The starting design was a 125-residue nanobody set against a DUF5680 domain-containing protein from an unclassified Bifidobacterium. Its CDR1 and CDR2 loops lay along an extended target loop, while CDR3 reached across to a helix and neighboring strands.

Target sequence: MISTSLSSFLVSAKAATYAAEKPVTFEPAFPGSHEFRFAKDNLHYRDIYYGSLHFAGQEIVEDESRAMWSMVYSGGILSNSTNPDNKNRDGNATEIYRFLKLALRKVSSDAPYRGPASFEAGEYRYTNRYIGDISDFSGEETIYAGSLPVYHLHYSGGSLQ

Starting nanobody: QVQLVESGGGSVQAGGSLRLSCAASGTTSSLYTMGWFRQAPGKEREGVAALVRDSGVTYYADSVKGRFTVSLDNAKNTVYLQMNSLKPEDTALYYCAADEDWWLGYLDPVFYGYWGQGTQVTVSA

The two are predicted to dock like this:
């Protein structure tokens, strides 16, 4: 039953996974990958990715056992934004990703792909632009520290046949 | 605050085994991940193995898969690294690390806020 809003389901799935404070992790189906899962009613969500500072992966929604929607993504920390002398937690990468988590928690059913069109906190600014709709879309998100881009990610997806 | 104390390092011949331990103390209930890192002279610190505490899911560097096993004793707040089939290139200072938050990956040292002082592992040919 996809008459339940796919947009609403995606917001719930993201709130329970990478937008959650402490998401449940799952044994990954593929060696070296990371995986999140969420299910509600007949819909099943899976997010599978590789990497961490730069990462790539996909989200898939199944209705019962039939894959019906997906989004692929690739991006991460821009190399000019990392502090090479700071190998511990106090580097710019964790601050950028902490800010990204805050932005992604603002996801709404109007654009349930990533975060809002814009979001600001402290010195960081998040932007998200896309074309199309939930059945066929592409977009990109960027984080700026002041005027400096420090993170970038491309995404695209839509309905599966 | 969390303190991490490693033990179990030493010298061994190639093909041998060692078991490292890392005892965590303090506010350990807040920890989400624990892991092992290593640094050889002149090299960058690299991730070896990591474990997500609640789920038990583990991650390994490709260079140690099948030879090393990370495990956790929740009752003792102790994470272990069983190292089998040791090679000279495994020679390094081994660090225990832990963090309270989730991140995209667990084998990059940037994502850990708590660190031990390290224990030396030396593997001779």
């Amino acid at each position: 039953m996809i008459s339940t809003s796919l947009s609403s389901f995606l917001v719930s799935a993201k709130a329970a996974t990478y937008a959650a404070e402490k998401p449940v992790t799952f044994e990954p189906a593929f060696p070296g990958s990371h995986e999140f899962r969420f299910a509600k009613d007949n819909l099943h969500y899976r997010d599978i990715y590789y990497g961490s500072l730069h990462f790539a992966g996909q989200e898939i929604v199944e209705d019962e056992s039939r894959a019906m929607w997906s989004m692929v993504y690739s991006g991460g920390i821009l190399s000019n934004s990392t502090n090479p002398d700071n190998k511990n937690r106090d580097g710019n990468a964790t601050e950028i990703y902490r800010f990204l988590k805050l932005a992604l928690r603002k996801v709404s059913s109007d654009a349930p792909y990533r975060g809002p069109a814009s979001f600001e906190a402290g010195e960081y600014r998040y932007t998200n632009r896309y074309i199309g709709d939930i059945s066929d879309f592409s977009g990109e998100e960027t984080i700026y520290a002041g005027s400096l881009p420090v993170y970038h990610l491309h995404y695209s997806g839509g309905s599966l046949q | 605050q969390v303190q991490l104390v490693e033990s179990g390092g030493g010298s061994v011949q190639a093909g041998g085994s060692l078991r490292l331990s890392c005892a965590a103390s303090g506010t350990t209930s807040s920890l989400y991940t624990m892991g092992w890192f290593r640094q050889a002279p002149g090299k960058e610190r690299e991730g070896v193995a990591a474990l997500v505490r609640d789920s038990g899911v583990t991650y390994y560097a490709d260079s140690v898969k099948g030879r090393f096993t990370v495990s956790l004793d929740n009752a003792k707040n102790t994470v272990y690294l069983q190292m089998n089939s040791l090679k000279p290139e495994d020679t390094a200072l081994y660090y225990c690390a832990a963090d309270e938050d989730w991140w995209l990956g667990y084998l990059d040292p940037v994502f850990y806020g708590y660190w031990g002082q390290g224990t030396q592992v030396t593997v001779s040919a």

The nanobody's Ser30, Tyr32, Ser55 and Val57 followed the target loop from Lys22 to Glu27. In CDR3, Trp102, Trp103, Leu104 and Phe111 gathered around the target helix bearing Tyr97 and Lys101. Numbering runs sequentially along each chain rather than by an antibody scheme. All structures and outcomes here come from computation, and no affinity was measured.

## Variant 1: E100D and L104W

The CDR3 mutations E100D and L104W together ranked higher than the start and became the current lead. Trp104 kept leucine's backbone hydrogen bond to target Tyr49 and its packing on Tyr49, Phe55 and Tyr97, giving up Ser52 but reaching the target's Leu100, Lys101 and Leu104. Asp100 made a backbone hydrogen bond to target Lys22, which glutamate had only grazed. The larger ring plausibly filled a hydrophobic hollow better, though either mutation could have contributed.

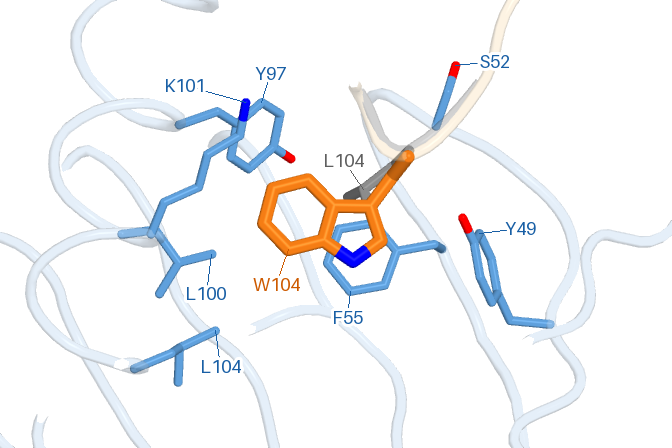
L104W beside target Tyr49, Phe55, Tyr97 and Leu100, with the old side chain gray, the new one orange and target residues blue. Dashes in these pictures mark polar contacts in a single prediction; some don't hold up in repeat predictions, and the text doesn't count them.

## Variant 2: F111H

F111H, in CDR3, was predicted to bind far worse than the current lead. Phenylalanine had rested on target Ser52, Leu53, Thr94 and Tyr97, whereas the histidine variant could not be placed reliably. A smaller, more polar ring probably suited this partly greasy patch poorly.

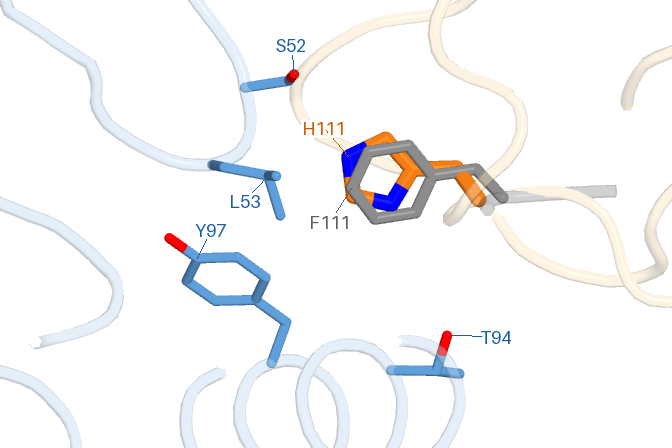
F111H with target Ser52, Leu53, Thr94 and Tyr97.

## Variant 3: S55D

The CDR2 mutation S55D brought a large predicted loss. Serine's hydrogen bond to target Thr25 disappeared, and aspartate found no stable partner. The nanobody shifted, gaining salt bridges to target Lys22, Arg98 and Lys101 but losing the loop contacts of its Ser30 and Tyr32. The site seemed to favor a neutral hydroxyl over a charge.

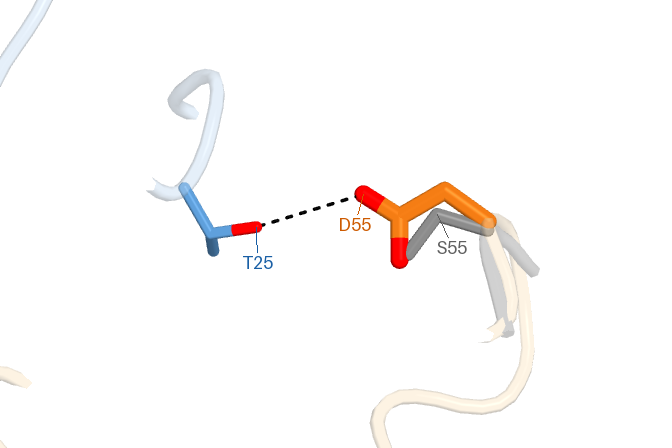
S55D near target Thr25, with the old binder laid onto the new pose.

## Variant 4: Y32N

With Y32N in CDR1, predicted binding was much weaker. Tyrosine had lain against target Lys22 and hydrogen-bonded to the Pro23 backbone. Asparagine, presumably too short, did neither. The nanobody's Ser30, Ser55 and Val57 lost loop contacts too, suggesting that the tyrosine helped anchor this whole edge.

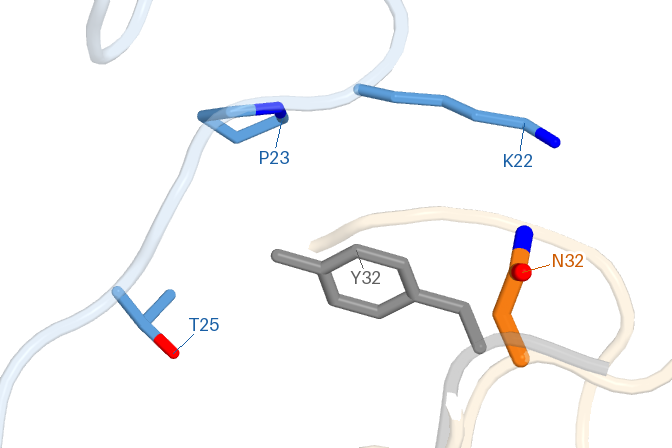
Y32N with target Lys22, Pro23 and Thr25.

## Variant 5: W103D

W103D, in CDR3, ranked far lower. Tryptophan had covered target Thr94, Tyr97, Arg98 and Lys101, while aspartate offered only a salt bridge to Lys101. Lysine and arginine have long nonpolar stems, and covering this helix face apparently mattered more than pairing with its charge.

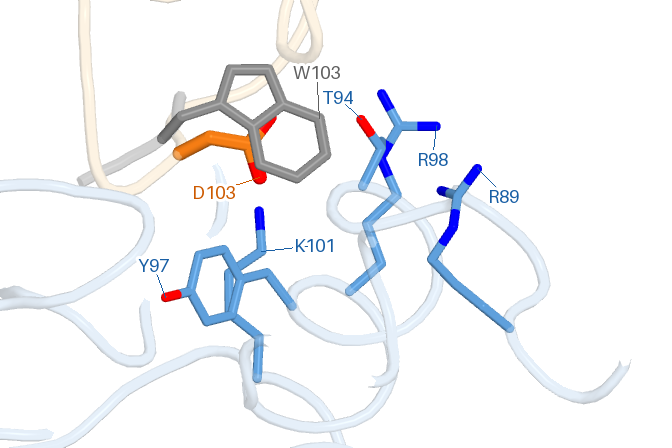
W103D against target Thr94, Tyr97, Arg98 and Lys101.

## Variant 6: P109W

P109W, also in CDR3, was predicted to weaken binding. Proline had made no lasting contact, and tryptophan packed against target Leu53. However, the pose moved, and the nanobody's Ser30, Tyr32 and Ser55 lost their hydrogen bonds to the target loop despite new salt bridges elsewhere. Added bulk or the loss of proline's rigidity may have been responsible.

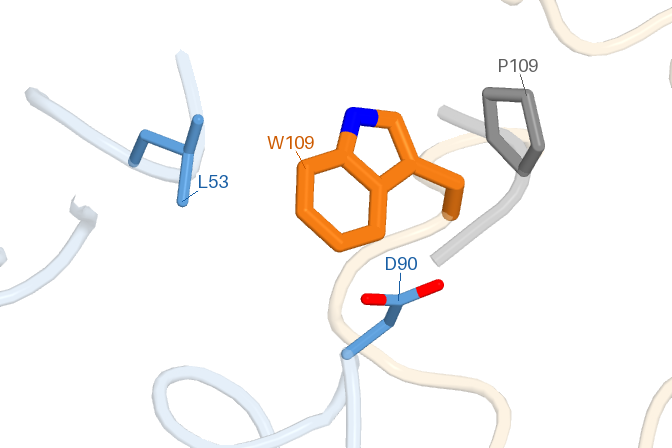
P109W near target Leu53 and Asp90.

## Variant 7: S30E and D108K

Pairing S30E in CDR1 with D108K in CDR3 gave a predicted gain, and both were carried forward. Glu30 retained serine's backbone hydrogen bond to target Lys22 and added a salt bridge to it. Lys108, like the aspartate before it, only brushed the target near Ser52. The new charge pair was the likelier explanation, but neither mutation was tested alone.

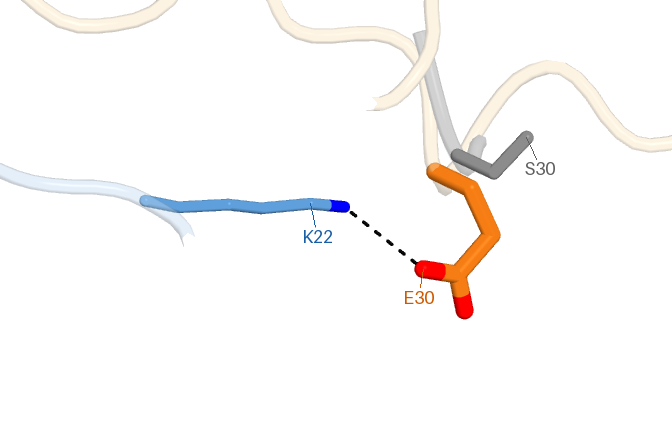
S30E beside target Lys22.

## Variant 8: D100N and Y112R

The CDR3 pair D100N and Y112R ranked far below the current lead, and no dependable pose emerged. Asp100 and Tyr112 had only skimmed target Lys22 and Arg89, respectively, so lost contacts explained little. Removing a negative charge and adding a positive one near these basic residues may have been unfavorable.

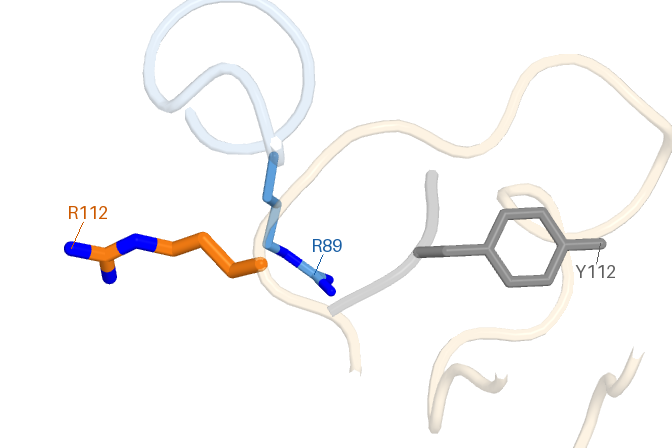
Y112R near target Arg89, with the variant laid onto the earlier design's pose.

## Variant 9: W103L

Predicted binding was weaker with W103L. In the current lead, this CDR3 tryptophan spanned target Arg89, Thr94, Tyr97, Arg98 and Lys101, but leucine merely grazed Tyr49. Taken with the aspartate result, this suggested that the position needed a broad ring and that hydrophobicity alone was insufficient.

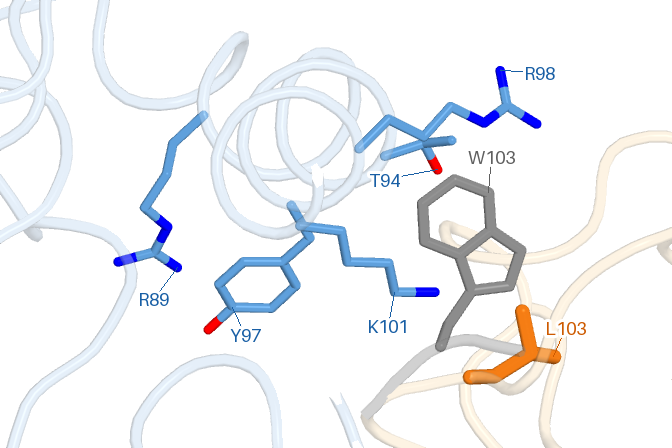
W103L with target Arg89, Thr94, Tyr97, Arg98 and Lys101.

## Variant 10: Y59L

Y59L, in CDR2, ranked lower. Tyrosine had packed on target His34, whereas leucine made only glancing contact with Ser33 and His34. The nanobody's Val57 also slipped off target Glu27. An aromatic ring probably met the histidine better than a shorter, branched chain could.

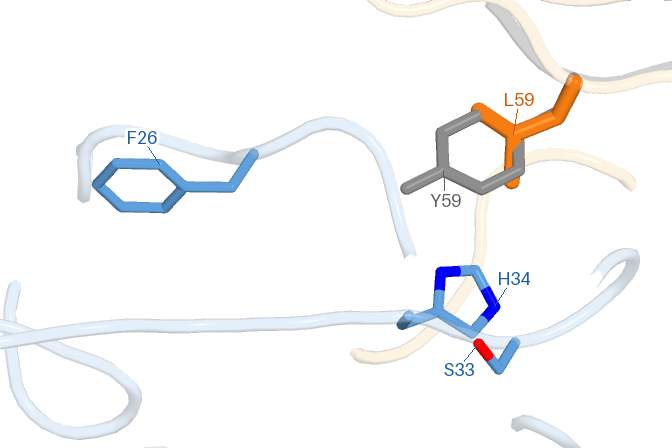
Y59L near target Phe26, Ser33 and His34.

## Variant 11: W103D and K108S

Combining W103D and K108S in CDR3 produced a large predicted loss and left the pose uncertain. Trp103 had covered the target helix, while Lys108 had hardly reached target Ser52. Since W103D had already fared badly alone, it was the likely cause.

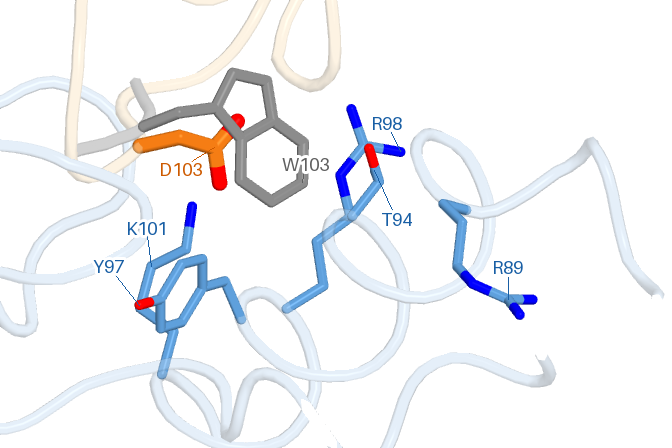
W103D with target Arg89, Thr94, Tyr97, Arg98 and Lys101.

## Variant 12: V52A and V57A

The CDR2 double mutation V52A and V57A was predicted to bind worse. Ala52 sat closer to target Thr25 than valine had, and the nanobody's Asp54 gained hydrogen bonds there. Ala57, however, largely gave up valine's packing on target Phe26 and Glu27. That lost surface may have outweighed the gains, though the two effects were not separated.

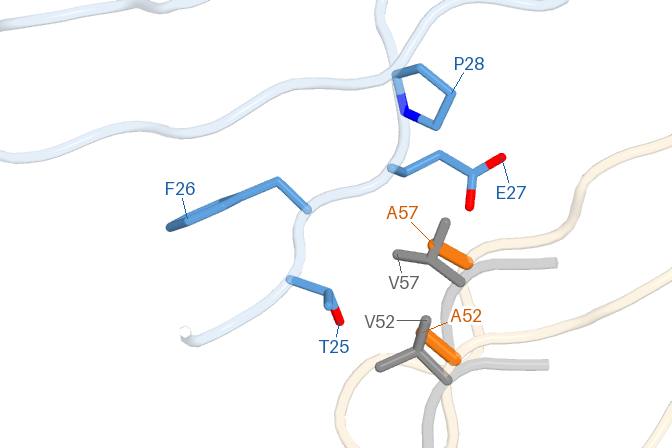
V52A and V57A along target Thr25, Phe26, Glu27 and Pro28.

## Variant 13: S55T

S55T ranked about level with the current lead and was not adopted. Threonine preserved the CDR2 hydrogen bond to target Thr25. Unlike aspartate, it kept a neutral hydroxyl, and its extra methyl group seemed to make little difference.

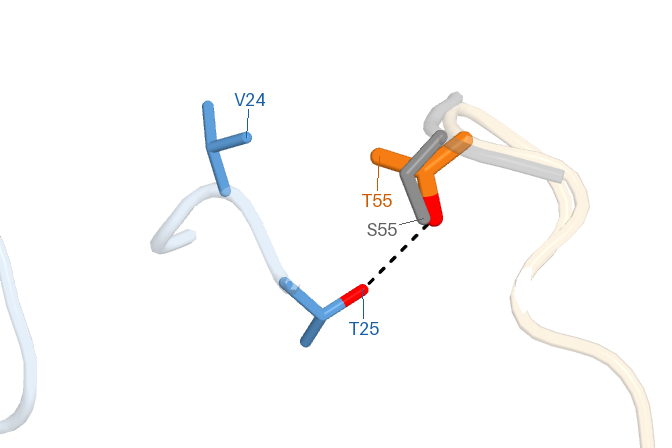
S55T beside target Val24 and Thr25.

## Variant 14: D54N

D54N, in CDR2, was predicted to strengthen binding and became the current lead. Aspartate had held no consistent contact, but asparagine hydrogen-bonded to the backbone of target Lys22 and Pro23 and packed on Val24. An amide can donate hydrogen bonds to backbone carbonyls, which a carboxylate cannot, and this likely explained the gain. Nearby, the nanobody's Asp101 picked up a salt bridge to target Lys22, and its Trp102 a backbone hydrogen bond to target Glu21.

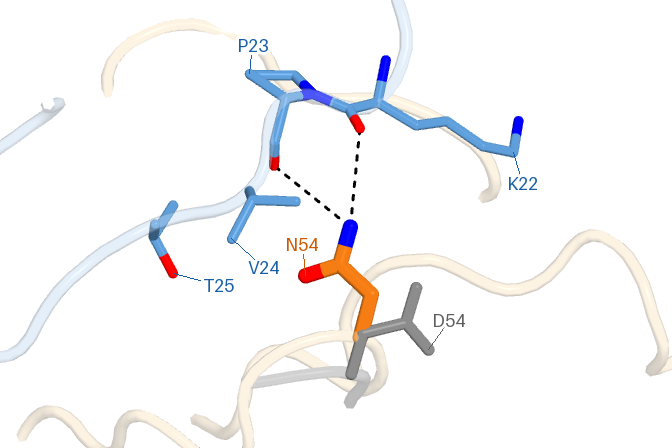
D54N with target Lys22, Pro23, Val24 and Thr25.

## Variant 15: D101N and Y112R

With D101N and Y112R in CDR3, predicted binding was far weaker, and no trustworthy pose was found. Asp101 had sat near the like-charged target Glu21 but also paired with Lys22, and neutralizing it would remove both interactions. Arg112 may have been repelled by target Arg89, which tyrosine had lightly touched. Both variants containing Y112R fared badly, but each also removed an aspartate, so the cause remained open.

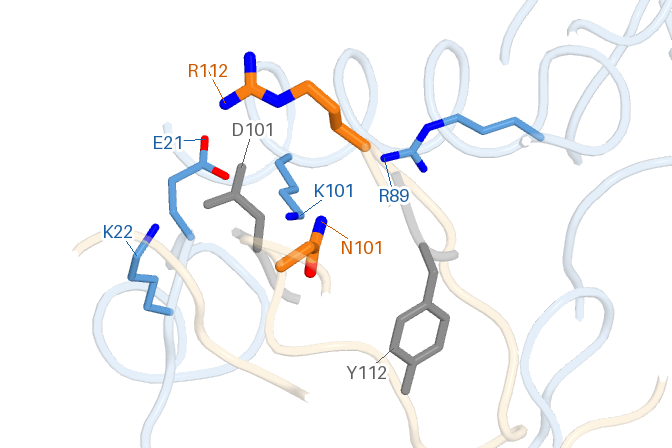
D101N and Y112R near target Glu21, Lys22, Arg89 and Lys101, with the variant laid onto the earlier design's pose.

## What the target favored

Variant 14 was the best design, carrying S30E, D54N, E100D, L104W and D108K. It ranked far higher than the start, with a confidently predicted interface.

Final nanobody: QVQLVESGGGSVQAGGSLRLSCAASGTTSELYTMGWFRQAPGKEREGVAALVRNSGVTYYADSVKGRFTVSLDNAKNTVYLQMNSLKPEDTALYYCAADDDWWWGYLKPVFYGYWGQGTQVTVSA

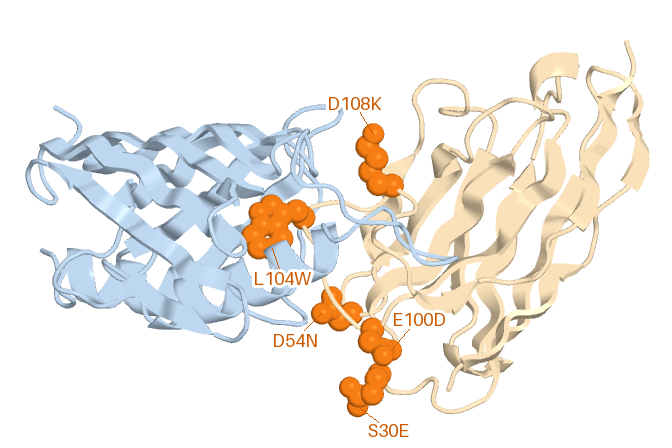
The final complex, with the target pale blue, the binder pale orange and the side chains that differ from the start as orange spheres.

The predictions favored large aromatic side chains around the target helix: the nanobody's Trp103 across Tyr97, Arg98 and Lys101, Trp104 against Phe55 and Leu100, and Phe111 on Leu53 and Tyr97. Trp102 also packed extensively, though it was never varied. Along the target loop, they favored a binder with Tyr32, an amide at 54 and a small hydroxyl at 55 for hydrogen bonds, with Tyr59 meeting target His34. Valine at 57 and acidic residues around target Lys22 also looked useful, although that evidence came from paired mutations.

The changes to avoid, by these predictions, were shrinking the aromatic contacts, putting aspartate at 55 or tryptophan at 109, and making CDR3 more positive near target Lys22 and Arg89. New salt bridges did not rescue variants that gave up the helix packing or the hydrogen bonds to the loop.